Q: A phenylalanine sits amid the hydrophobic residues of this site, on a helix-turn-helix transcriptional regulator from Eubacteriales.

The target is: MKDLTKAELARRSGISEVYLHQVFAGRRNPSRDRLLCICVGLGITLDETQRMLTQGGYAQLYPRTRRDAIISYGVVHQLPLGEINDKLFAEQEKTLF

The starting minibinder, 63 residues long, is: EEEEEEEEEVAELIRRIMKNPRARRIFRVLFGGGPPEVRRRFASGKDRKIILKFLRALASLAA

Co-folded model of the target and the binder:
């Protein structure tokens, strides 16, 4: 599948299509972790992810913390959400999902 | 007034997004529709701030 659909984004981000629709209809404001899940599902770059966080009103990823370093690595290497969560769990950090 | 300024900003942000193929693809995935539908949704929405946040974010990717 080369084209990303909202259904595929939902699968990759772990977020339901209904929730995604509500966010982009302007009815829900996602948390920082949910916004990060969306960014991971989109497969965008770290720089793009940082811009999304800033526009969402959240602190950018700060790689000097272990949690944010793991997430940043996953974003840079476009790892699936499940792999990022596995690494977070293994390092005893709170998972994104 | 403020609503007119926001609607003009939305129009400009969408124009920037549509010029960038990557941003355009992301726009279609996130909003599920084209520019006219998103502008209509923005104009009718109670909480326009969320739509504006994401348009600004996408336009920054296109810039």
């Amino acid at each position: 599948m080369k084209d990303l659909t909202k259904a595929e984004l939902a699968r990759r981000s772990g977020i339901s299509e209904v929730y995604l629709h509500q966010v982009f209809a302007g009815r829900r404001n996602p948390s920082r972790d949910r916004l990060l899940c969306i960014c991971v599902g989109l497969g965008i770059t770290l720089d793009e992810t940082q811009r999304m966080l800033t526009q969402g009103g959240y602190a950018q990823l700060y790689p000097r913390t272990r949690r944010d370093a793991i997430i940043s690595y996953g974003v840079v290497h476009q790892l699936p959400l499940g792999e990022i969560n596995d690494k977070l769990f293994a390092e005893q950090e709170k998972t994104l999902f | 007034e403020e609503e007119e300024e926001e609607e003009e900003e939305v129009a400009e942000l969408i124009r920037r997004i549509m010029k960038n193929p990557r941003a355009r693809r992301i726009f279609r995935v996130l909003f599920g529709g084209g520019p006219p539908e998103v502008r209509r949704r923005f104009a009718s929405g109670k909480d326009r701030k969320i739509i504006l946040k994401f348009l600004r974010a996408l336009a920054s990717l296109a810039a």

How do they meet?

A: That residue, target Phe24, touches binder Leu30 and Phe31 in helix 2 and Phe54 in helix 4. Helix 4 also runs from the target's Gly26 loop to its Glu48 and Met52. Every complex here is a computed model, and every outcome a prediction rather than a measurement.

Q: With the starting design as the template, what do K53H and L61R do?

A: The candidate ranks lower and has no reliable pose. Binder Lys53 only grazes the target, while Leu61 rests against target Glu48 and Arg51. Arginine may suit that spot poorly, but neither substitution is isolated.

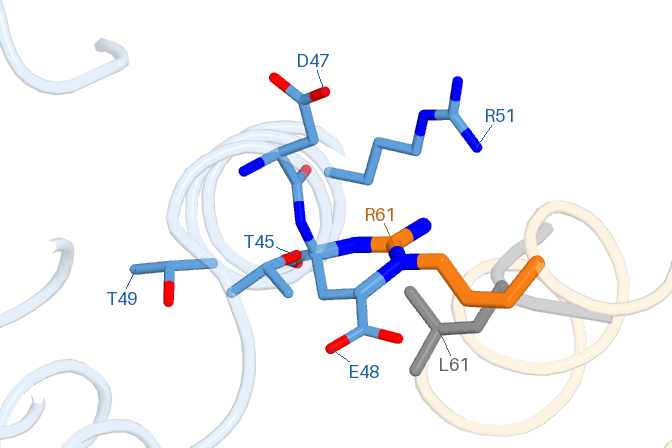
L61R near target Glu48 and Arg51, with the old side chain gray, the new one orange and target residues blue. In every panel, a dashed line is a polar contact in that particular model; the text goes by what most predictions agree on, which may be fewer bonds.

Q: What about D47H with L61F?

A: Predicted binding is improved, and this becomes the template. Binder Phe61 keeps leucine's partners and adds target Met52, while His47, in a loop, lies against target Gly26, which aspartate only skims. Binder Leu30 also gains a backbone hydrogen bond to target Lys6. Either new ring could help by covering more surface.

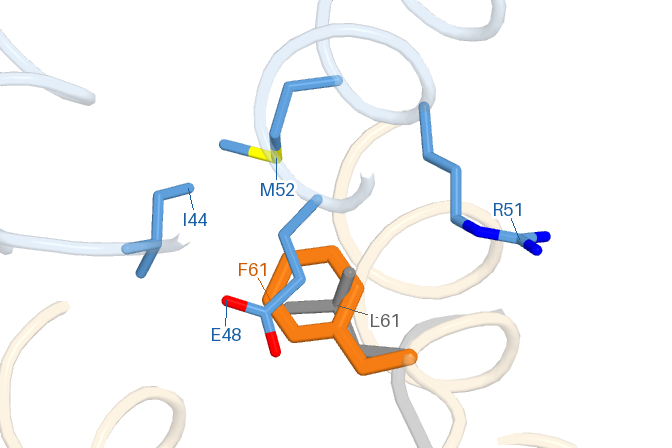
L61F beside target Ile44, Glu48, Arg51 and Met52.

Q: And F31I?

A: It is predicted to weaken binding greatly. Binder Phe31 meets target Phe24, and with isoleucine no dependable pose emerges. A branched aliphatic group may be a poor replacement for ring-to-ring packing.

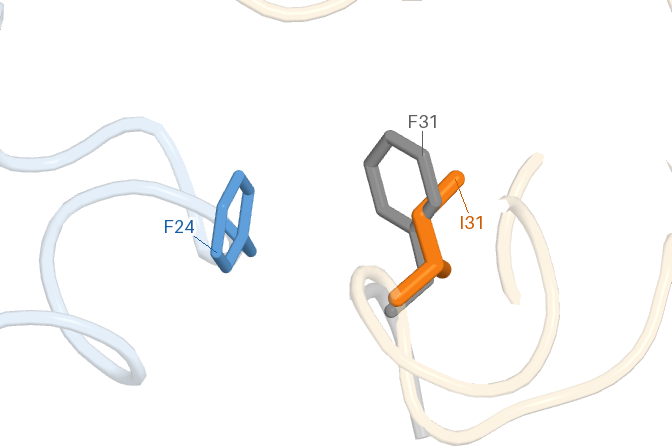
F31I beside target Phe24.

Q: How does F54I fare?

A: It comes out far behind, its placement uncertain. Binder Phe54 nestles among target Val23, Phe24, Leu35 and Met52, a hydrophobic pocket that the smaller isoleucine probably cannot span.

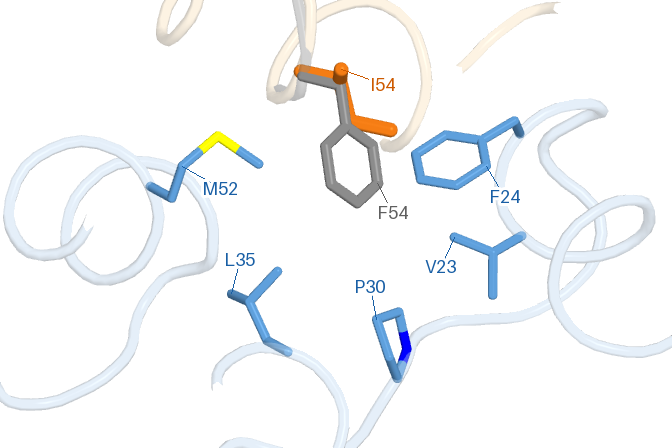
F54I among target Val23, Phe24, Leu35 and Met52.

Q: What does G45S do?

A: This candidate ranks higher and becomes the template. In the binder's loop, Gly45 makes no lasting contact, and serine just brushes target Ala25. So faint a touch explains little; serine might instead steady the loop, being less flexible.

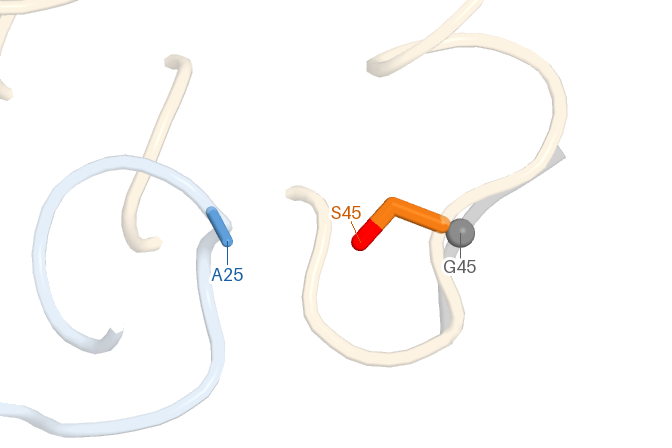
G45S near target Ala25.

Q: And I51F?

A: Predicted binding is reduced. In helix 4, binder Ile51 covers target Ala25 and Gly26, but phenylalanine keeps only Ala25. Binder Phe54 also trades target Leu35 for Pro30, suggesting that the ring shifts the helix.

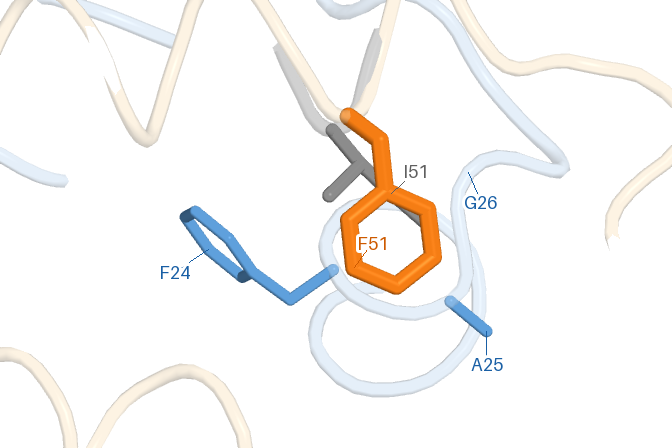
I51F near target Phe24, Ala25 and Gly26.

Q: What happens with I51M and F61L?

A: The pair ranks far lower. Binder Met51 loses target Gly26, while Leu61 retains the ring's partners. Elsewhere, binder Leu30 loses target Leu42, and binder Phe54 loses target Leu35 and Met52. Either substitution could be loosening the hydrophobic center.

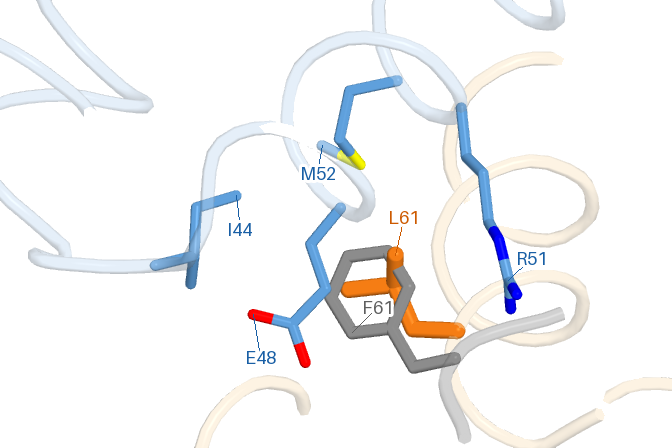
F61L beside target Ile44, Glu48, Arg51 and Met52.

Q: How about E3R with V29L?

A: Predicted binding is essentially unchanged, so the template stays. Binder position 3, in helix 1, has no stable contact either way. Binder Leu29 extends valine's reach from target Leu4 to Thr5, Lys6 and Leu9, but binder Leu30 loses target Leu42, perhaps offsetting that.

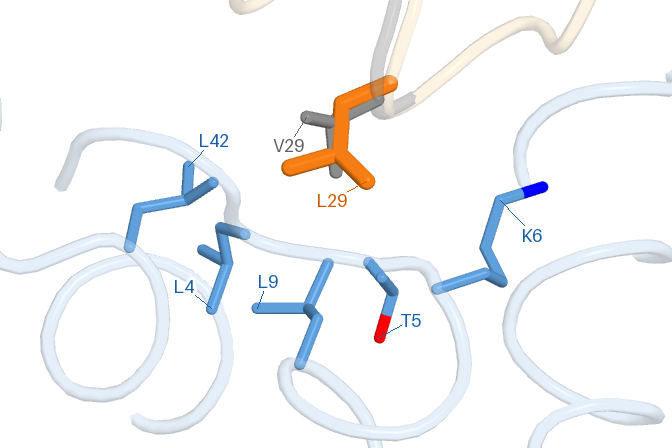
V29L near target Leu4, Thr5, Lys6 and Leu9.

Q: And F54N with S60T?

A: Together they are predicted to weaken binding sharply. Binder Asn54 keeps only target Phe24 from the pocket, probably leaving it underfilled. Binder Thr60 leans on target Arg51, replacing serine's backbone hydrogen bond, and binder Phe61 loses that arginine.

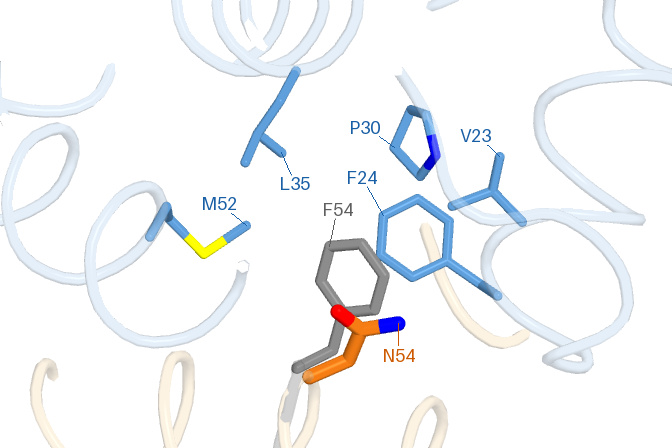
F54N among target Val23, Phe24, Leu35 and Met52.

Q: What do I50G and F61L give?

A: That candidate comes out far behind. In helix 4, binder Ile50 lies along target Gly26, Arg28 and Asn29, whereas glycine scarcely reaches Gly26. Binder Leu61 loses target Arg51. Both substitutions remove packing surface, and their effects cannot be separated here.

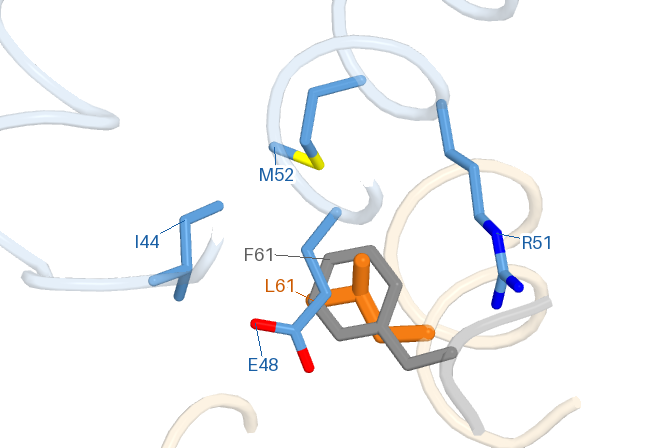
F61L near target Ile44, Glu48, Arg51 and Met52.

Q: And I26M with I51V?

A: They rank lower. In helix 2, binder Met26 touches target Ile44 instead of Leu42. Binder Val51 only skims the target's Ala25 and Gly26, and binder Lys53 loses a hydrogen bond to target Asn29. Isoleucine's shape may matter at either position.

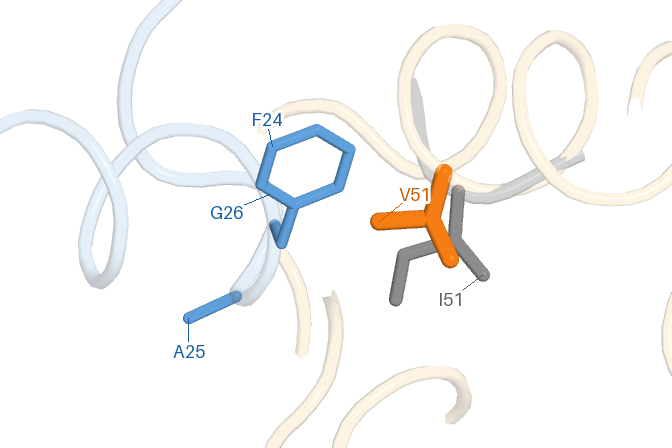
I51V near target Phe24, Ala25 and Gly26.

Q: What about V29D and F61I?

A: Predicted binding is greatly reduced, with no trustworthy pose. Aspartate brings charge where binder Val29 meets target Leu4, and isoleucine removes the ring beside target Met52. Both plausibly disrupt hydrophobic packing.

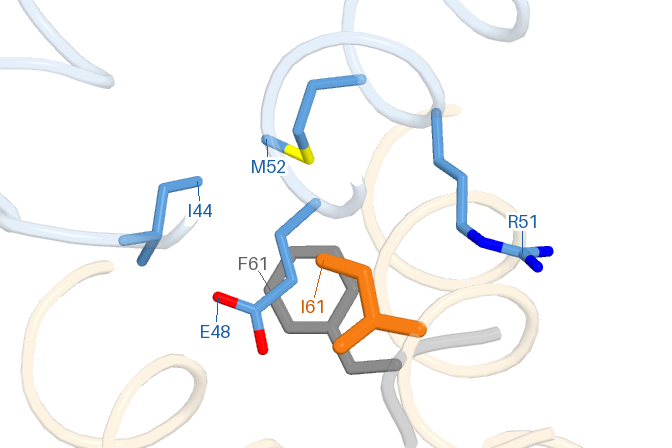
F61I beside target Ile44, Glu48, Arg51 and Met52.

Q: How do F31W and A57L fare?

A: They fall far behind in the prediction, and the pose is unresolved. Binder Phe31 sits against target Phe24, and binder Ala57 against target Met52 and Gln55. Both replacements are larger, so crowding at either spot is possible.

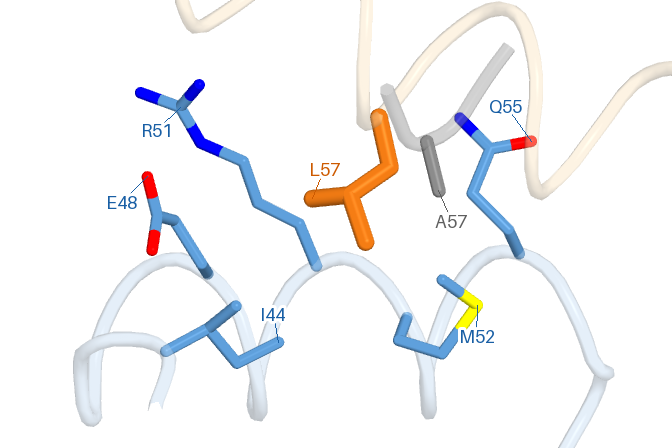
A57L near target Arg51, Met52 and Gln55.

Q: And R41K with R56K?

A: The candidate ranks about level, and the template stays. In helix 3, binder Lys41 lacks arginine's hydrogen bond to the backbone of target Phe24, while binder Lys56 still meets target Gln55. With both charges preserved, that bond appears dispensable.

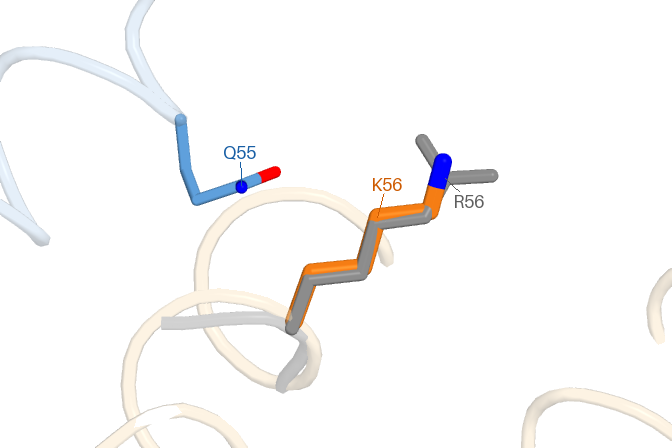
R56K beside target Gln55.

Q: What of V29I with F61L?

A: This pair ranks far lower. Binder Ile29 adds target Leu9 to Leu4, but binder Leu61 loses target Met52, and binder Leu30 loses target Leu42. F61L recurs in poorly ranked candidates, which implicates it without isolating it.

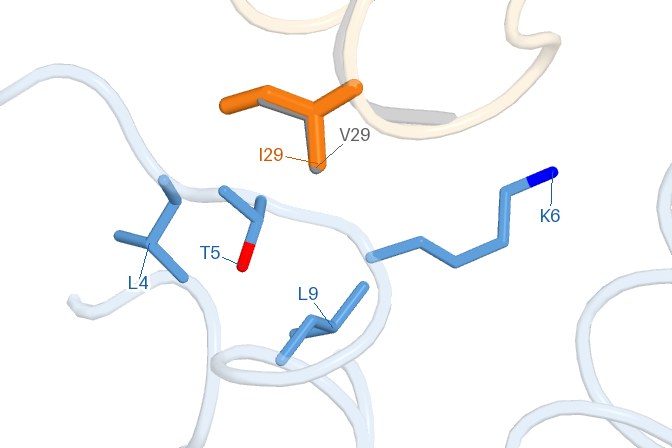
V29I near target Leu4, Thr5, Lys6 and Leu9.

Q: And L30D with F54R?

A: They are predicted to weaken binding severely, leaving no convincing pose. Binder Leu30 covers target Phe24 and Leu42, and binder Phe54 fills the neighboring pocket. Burying charge in either nonpolar spot is probably costly.

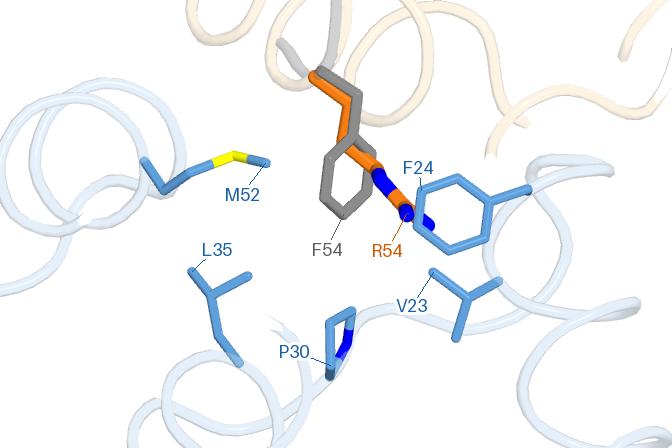
F54R, overlaid on the template's pose, among target Val23, Phe24, Leu35 and Met52.

Q: What does F54N do alone?

A: It comes out behind. Binder Asn54 keeps target Phe24 and hydrogen-bonds to the backbone of target Val23, apparently too little to repay losing target Leu35 and Met52. The drop is larger with S60T, suggesting that threonine adds a cost in that pairing.

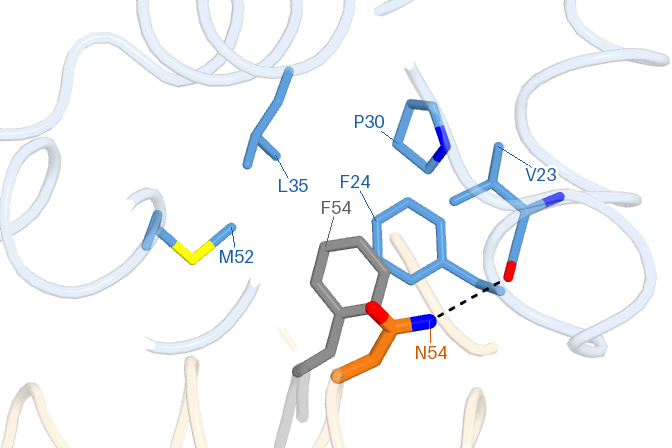
F54N among target Val23, Phe24, Leu35 and Met52.

Q: And A23V with I50G?

A: Predicted binding is greatly improved, making this the template. Binder position 23, in helix 2, has no steady contact before or after, and Gly50 gives up packing along the target loop. Binder His47 gains target Arg27, and binder Phe54 gains target Pro30, but both contacts also appear in lower-ranked candidates. The contacts do not explain the result, and neither substitution can be credited alone.

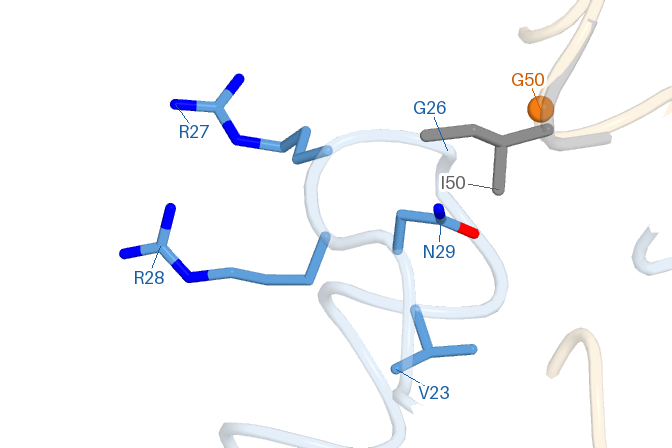
I50G near target Val23, Gly26, Arg27, Arg28 and Asn29.

Q: Which design is best overall?

A: That candidate, which carries A23V, G45S, D47H, I50G and L61F. It ranks far above the start, with a confidently predicted interface.

Its sequence is: EEEEEEEEEVAELIRRIMKNPRVRRIFRVLFGGGPPEVRRRFASSKHRKGILKFLRALASFAA

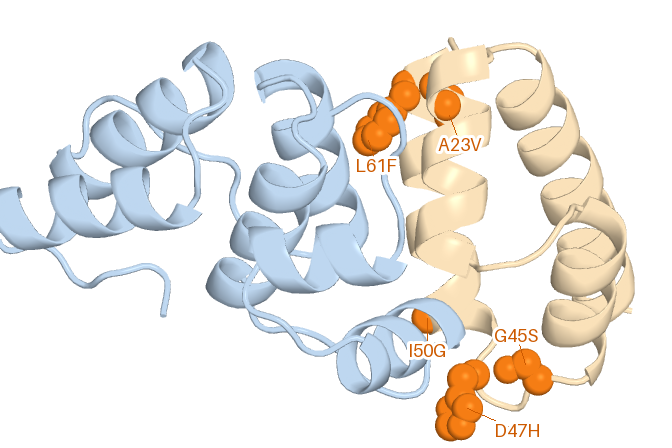
The final complex, with the target pale blue, the binder pale orange and side chains that differ from the start as orange spheres.

Q: What does this target want from a binder?

A: The predictions favor phenylalanine at binder position 54 for the pocket around target Phe24, Leu35 and Met52, at 31 against target Phe24, and probably at 61 beside target Met52. Around these, they favor the binder's aliphatic Ile26, Val29, Leu30 and Ile51, a small Ala57, and Ser45 and His47 in the loop. Binder Val23 and Gly50 are supported only as a pair. They disfavor replacing the phenylalanines or reshaping Ile51 and, judging from paired substitutions, putting charge on the hydrophobic face.